Researcher: The target is large ribosomal subunit protein uL10 from Verrucomicrobiota.

Target sequence: MRPEKKYLVEEARNRLSASDFLFLVNFTGVTVSDVAAFRAALAAVGAQYHVIKNSILEIAAKELNLPDISSALAGPTGVISGGSDAAAVAKAVSEFFKTRENSEIKLGIFDEKVISKEEVIHLGSLPSLPEMRAKLLSLINTPASQLVRVVFMRVEKLEGGDAPAAEQA

Starting minibinder: SRAAREIEELREDLRDVILTPKYEYEWLLEQGDEDPEELRRRFRREMSARVREFRAMVAAVLAAQ

The two are predicted to dock like this:
């Protein structure tokens, strides 16, 4: 590996390991003023945005043993990482991309699993990191028995006759 | 100064914004599905537009001094 490429890979590894989660996006068509606003919104939740070349990102992700992100490495890629509240960061990301035509959320990584664009948007709609982490893990990879215990699904199924303390006891 | 910090932040934003069309251009060249000259013209148009936006934003920061 050429020395300059090795440096870029090390820098990318630092970005990818800045938090327990990250989001990959396509920023096609985004203006300088849009990026300035987006960085300010991310800074408010402790996160950062960086554009990384796909070949560098692939190497760095493999070196960190991240889940397979190869489906996201088509076209230009931006990485959003940092912060402690994945839901807050996902909200900022989702709100920014909501009205964009030529740019999109590609995927996210949360708790060592790949989550879809729709799951990133859903993560951003939920109120707290602890509750979101439990619910997201239940949605992606939890056996059917644990899905019955997921607060969102139980609340939704019981909405018509919900007496939570009496029924859930 | 505040203006110098704002301009440096705009330089960081410009760097990332121009890398997107650059990597799109390189990726499309690798796919081989489009005319390389058309891809290069598209990349240069996008680059020029982003630099113009950056210059306008720097001018606005300086005018607010």
């Amino acid at each position: 590996m050429r020395p300059e490429k090795k440096y870029l890979v090390e820098e990318a590894r630092n970005r990818l390991s800045a938090s327990d989660f990250l989001f990959l996006v396509n920023f096609t068509g985004v203006t300088v003023s849009d990026v300035a606003a987006f960085r300010a919104a991310l800074a408010a939740v402790g996160a950062q945005y960086h554009v990384i070349k796909n070949s560098i990102l692939e190497i760095a992700a493999k070196e960190l043993n991240l889940p397979d992100i190869s489906s996201a490495l088509a076209g230009p890629t931006g990485v959003i990482s940092g912060g402690s509240d994945a839901a807050a960061v996902a909200k900022a990301v989702s709100e920014f991309f909501k009205t964009r035509e030529n740019s999109e959320i590609k995927l996210g990584i949360f708790d060592e699993k790949v989550i879809s664009k729709e799951e990133v948007i859903h993560l951003g709609s939920l109120p707290s990191l602890p509750e979101m982490r439990a619910k997201l893990l239940s949605l992606i990879n939890t056996p059917a028995s644990q899905l019955v215990r997921v607060v969102f699904m139980r609340v939704e199924k019981l909405e018509g006759g919900d007496a939570p303390a009496a029924e859930q006891a | 100064s505040r203006a110098a910090r704002e301009i440096e932040e705009l330089r960081e934003d410009l760097r990332d914004v121009i890398l997107t069309p650059k990597y799109e251009y390189e990726w499309l060249l690798e796919q081989g599905d489009e005319d390389p000259e058309e891809l290069r013209r598209r990349f240069r148009r996008e680059m020029s537009a982003r630099v113009r936006e950056f210059r306008a934003m720097v001018a606005a920061v300086l005018a607010a001094q």

Modeller: All structures and effects on binding discussed here are computed, not measured.

Researcher: The first step combines D16R, Y23W and M57Q. In the binder's first helix, D16 forms a salt bridge with target R39 and touches Y49 and V51, while Y23 lies against target V51, I52, K53 and P76. In its second helix, M57 meets target V32 and S33. What happens?

Modeller: The combination is predicted to be harmful, and no reliable pose emerges. Arginine might repel target R39, but any of the changes could be responsible.

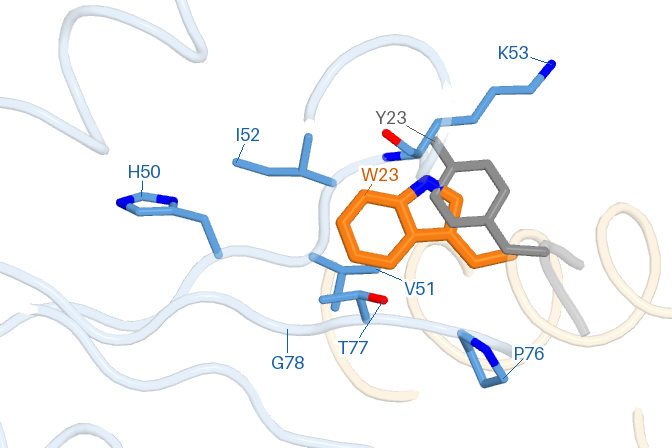
Y23W overlaid on the parent's pose near target V51, I52, K53 and P76, with the old side chain gray, the new one orange and target residues blue. The close-ups each come from a single predicted structure, whose polar contacts are dashed; the discussion ignores those that don't recur across predictions.

Researcher: What about D13Y? The binder's D13, in the first helix, rests on target V35 and A36 and pairs with R39.

Modeller: This is a poorer predicted binder, with uncertain placement. Tyrosine removes the negative charge and adds a ring, so a lost salt bridge or crowding could explain it.

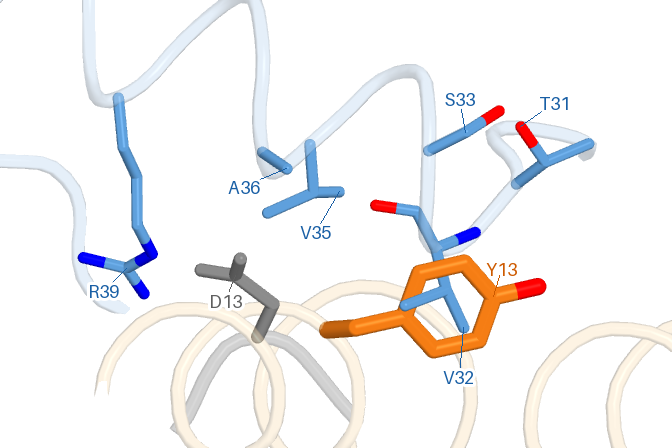
D13Y overlaid on the parent's pose beside target V35, A36 and R39.

Researcher: Next come V17M, T20I and M57S. Binder V17 contacts target T31, V32 and V35, T20 meets F27 and P76, and M57 covers V32 and S33.

Modeller: Together they are predicted to impair binding. There is no dependable pose to inspect. Reshaping several contacts with a largely nonpolar surface may spoil the fit, though no single change can be blamed.

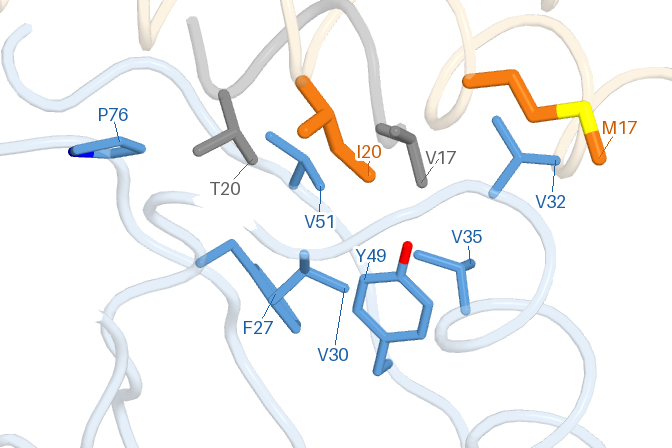
T20I and V17M with target F27, V32, V35 and P76.

Researcher: And Y23R alone, replacing the binder ring that lies against target V51, I52, K53 and P76?

Modeller: It is predicted to be harmful, and its contacts are unresolved. A flexible, positive side chain probably makes a poor substitute for a flat ring here, especially beside target K53.

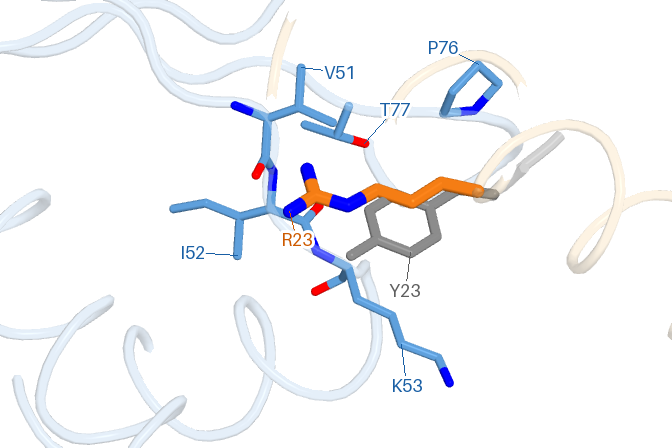
Y23R overlaid on the parent's pose near target V51, K53 and P76.

Researcher: How does D13W fare, at the binder position that meets target V35, A36 and R39?

Modeller: It gives a poorer predicted binder without a settled pose. Like tyrosine, tryptophan is bulky and uncharged, which suggests that this spot suits a small acid better than a ring.

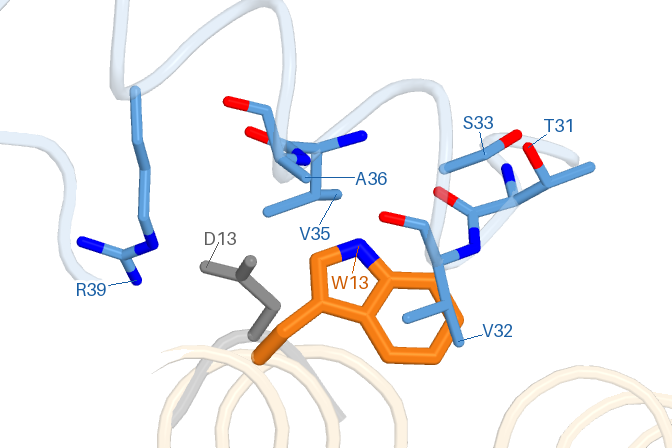
D13W overlaid on the parent's pose beside target V35, A36 and R39.

Researcher: The next step is T20F. The binder's threonine sits against target F27 and P76.

Modeller: That is predicted to be harmless, about level with the parent sequence, which therefore stays. The pose is uncertain, so I cannot say whether the new ring finds a partner.

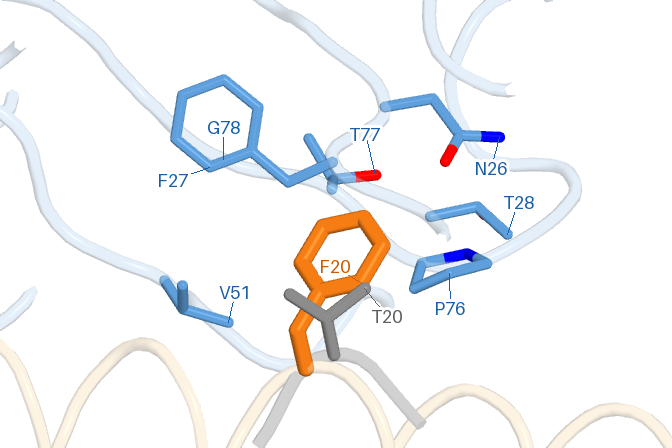
T20F near target F27, T28 and P76.

Researcher: Now take L19Y with E53Y. Binder L19, in the first helix, touches target V51. Binder E53, in the second, contacts target T31 and V32 and hydrogen-bonds to the V32 backbone.

Modeller: The pair is predicted to impair binding, and the model cannot place it reliably. Losing the backbone hydrogen bond is one plausible cause, and a poor fit at position 19 is another.

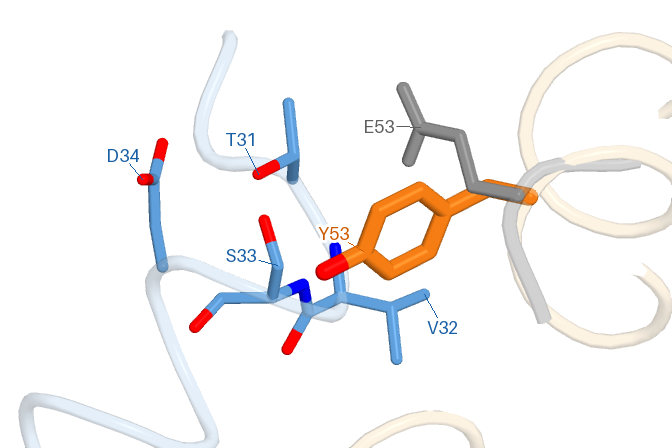
E53Y overlaid on the parent's pose near target T31, V32 and S33.

Researcher: What of T20S, E24W and F54M? Binder T20 contacts target F27 and P76, E24 also meets P76, and F54, in the second helix, only grazes V32.

Modeller: They make a poorer predicted binder. Packing around target P76 may suffer, but with simultaneous changes and no trustworthy pose, the cause stays open.

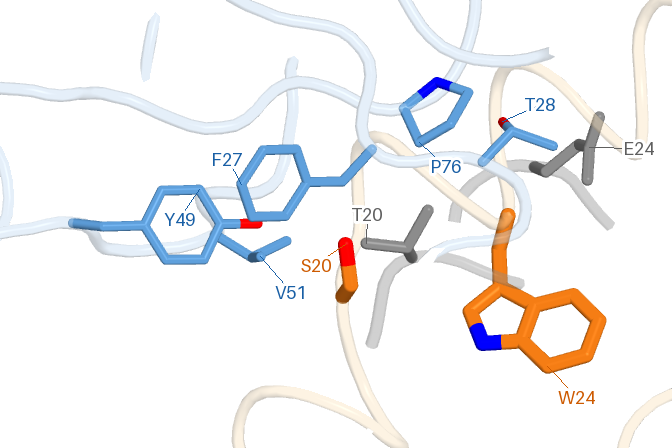
T20S and E24W overlaid on the parent's pose around target F27 and P76.

Researcher: Suppose E53K comes alone, replacing the binder glutamate that touches target T31 and bonds to the V32 backbone.

Modeller: The charge reversal is predicted to be harmful, with no clear pose. Glutamate can accept a hydrogen bond from a backbone NH and lysine's side chain cannot, so that anchor is probably lost.

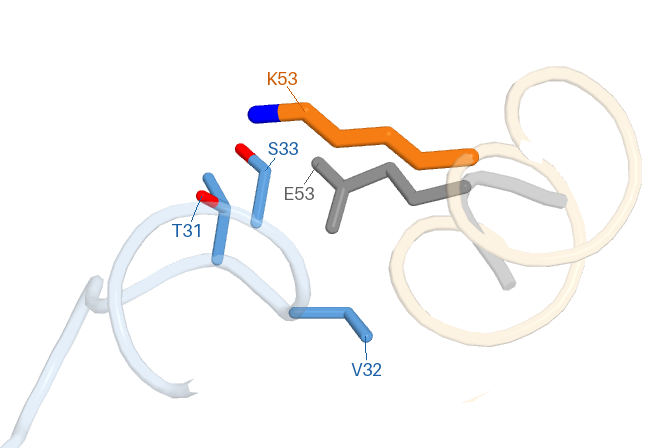
E53K overlaid on the parent's pose beside target T31, V32 and S33.

Researcher: And L19F, where the binder's leucine leans on target V51?

Modeller: It is predicted to impair binding. Its placement is doubtful, but both variants with a ring here fall behind, hinting that leucine's shape matters more than added nonpolar area.

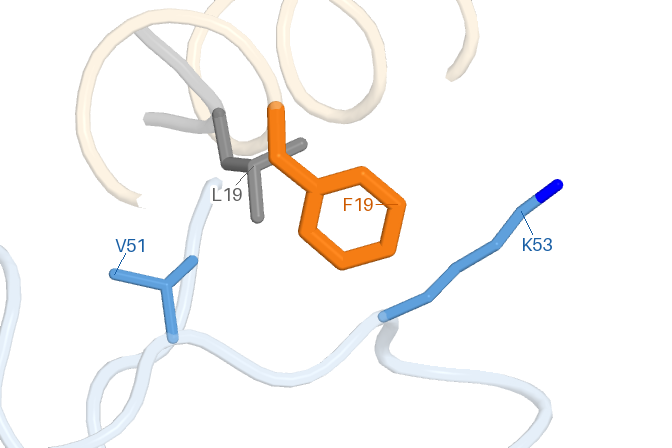
L19F overlaid on the parent's pose near target V51 and K53.

Researcher: Next is D16A, at the binder aspartate that pairs with target R39 and contacts Y49 and V51.

Modeller: This is a better predicted binder and becomes the parent sequence. Binder A16 keeps only the contact with target Y49. Binder D13 gains a hydrogen bond to Y49, while V17 loses target T31. The salt bridge from position 16 appears dispensable, perhaps because D13 already pairs with R39. Alanine also favors a helix and avoids holding a charge against nonpolar side chains.

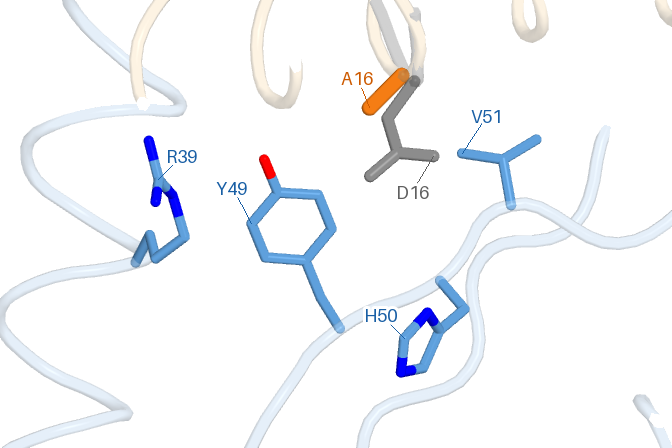
D16A with target R39, Y49 and V51.

Researcher: On that background, what do E24D and R50A do? Binder E24 touches target P76, and R50, in the second helix, lies against target T31.

Modeller: They are predicted to be helpful, and both are carried forward. Binder D24 still meets target P76, A50 just brushes V32, and binder E53 loses its packing and a hydrogen bond with target T31. Shorter side chains may let the binder settle more comfortably, but the contacts don't explain the gain or show which change supplies it.

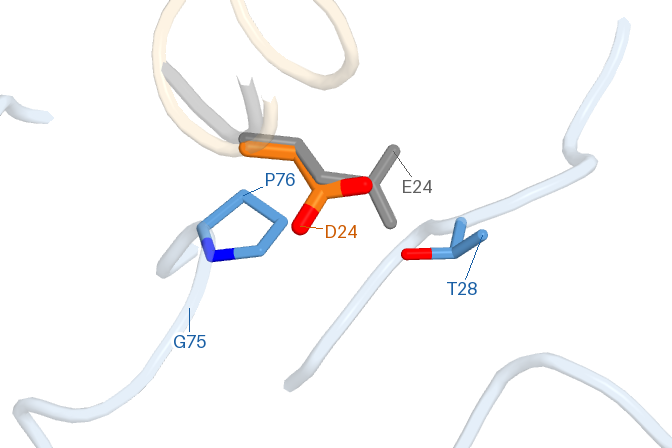
E24D near target T28, G75 and P76.

Researcher: Then comes A50T, at the binder alanine that just brushes target V32.

Modeller: It is a far poorer predicted binder, with no reliable pose. Size alone seems an unlikely reason, since the starting design holds arginine here. Threonine branches next to the backbone, which may strain the helix or crowd its neighbors.

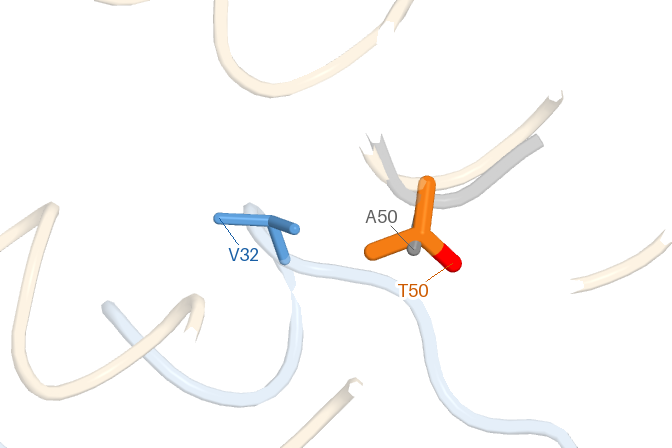
A50T beside target V32.

Researcher: What about P21I, E37D and E46K? Binder P21 is in the first helix, the other two are in the second, and none has a lasting target contact.

Modeller: The set is predicted to improve binding greatly and forms the new parent sequence. Binder I21 and D37 still make no consistent contact, and K46 only skims target T28. Elsewhere, binder L14 gains target V32 and Y23 loses I52. The effect may be indirect, since replacing a proline can regularize a helix, but no variant isolates that change.

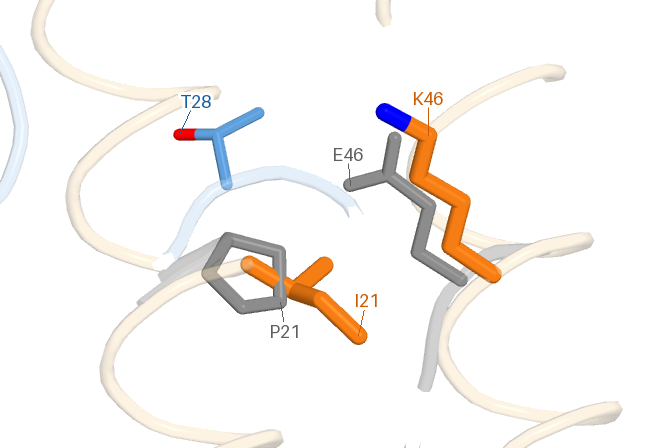
E46K and P21I, shown with target T28.

Researcher: Now consider D13A, F43E and R44Q. Binder D13 contacts target V35 and A36 and pairs with R39, while F43 and R44, in the second helix, have no stable target contacts.

Modeller: That combination is predicted to be very harmful. Binder A13 keeps target V35 and A36 but loses the salt bridge. Binder E9 pairs with target R39 instead, and E26 with target K53. Binder Y23 trades target P76 for I52, and L14 loses V32. The new salt bridges apparently fail to compensate. Losing D13 may matter, as its other variants suggest, but F43E could also disturb the binder's own packing.

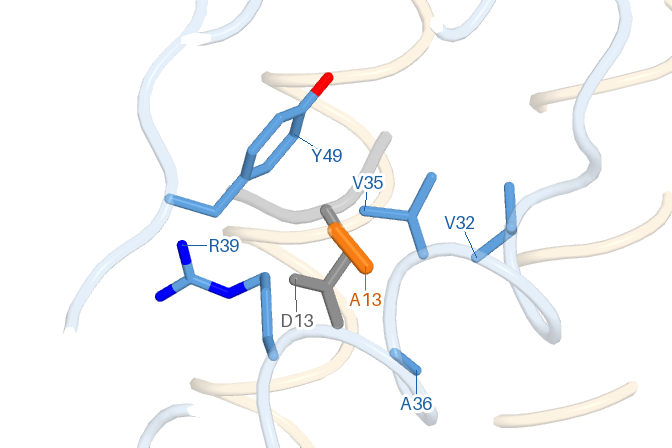
D13A with target V35, A36 and R39.

Researcher: And K46R, where the binder's lysine skims target T28?

Modeller: It is predicted to be harmless but no real gain, so lysine stays. Binder R46 touches target T28 just as lightly, and T20 loses target F27. This peripheral position seems to accept either positive side chain.

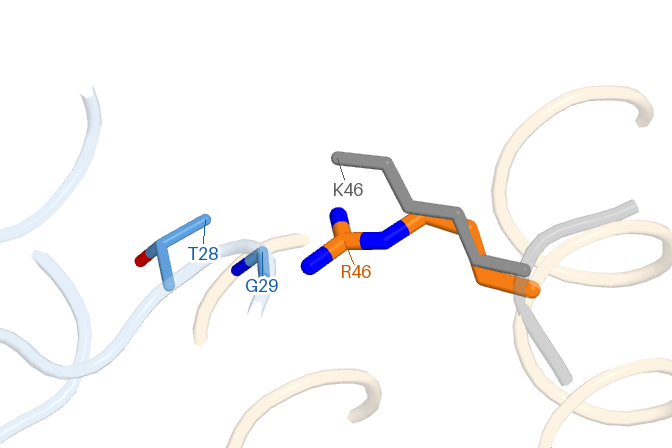
K46R near target T28 and G29.

Researcher: Which design comes out best overall?

Modeller: The one carrying D16A, P21I, E24D, E37D, E46K and R50A. It is a far better predicted binder than the start, with a confidently modelled interface.

Its sequence is: SRAAREIEELREDLRAVILTIKYDYEWLLEQGDEDPDELRRRFRRKMSAAVREFRAMVAAVLAAQ

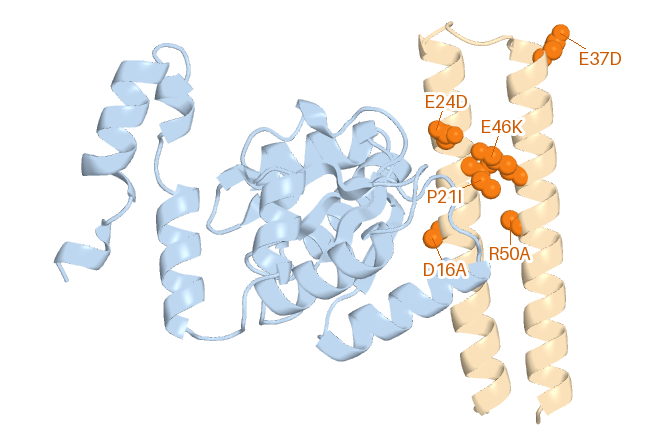
The final complex, with the target pale blue, the binder pale orange and side chains that differ from the start as orange spheres.

Researcher: What does this target want from a binder?

Modeller: The predictions favor a largely nonpolar face with two acidic anchors. Binder D13 pairs with target R39, and binder E53 hydrogen-bonds to target S33 and the V32 backbone. Binder L14, V17 and M57 gather around target V32, and leucine at 19 meets target V51. Binder Y23 spans target V51, K53 and P76, with T20 and D24 also on P76. Binder W27 covers target A74 and G75, though its importance is untested.

Alanine is favored over aspartate at binder position 16, against target Y49, and over threonine at 50. The predictions argue against rings at 13 and 19, arginine at 23 and lysine at 53. They also favor attention to residues outside the main contacts, since I21, D37 and K46 together bring a large predicted gain while hardly touching the target.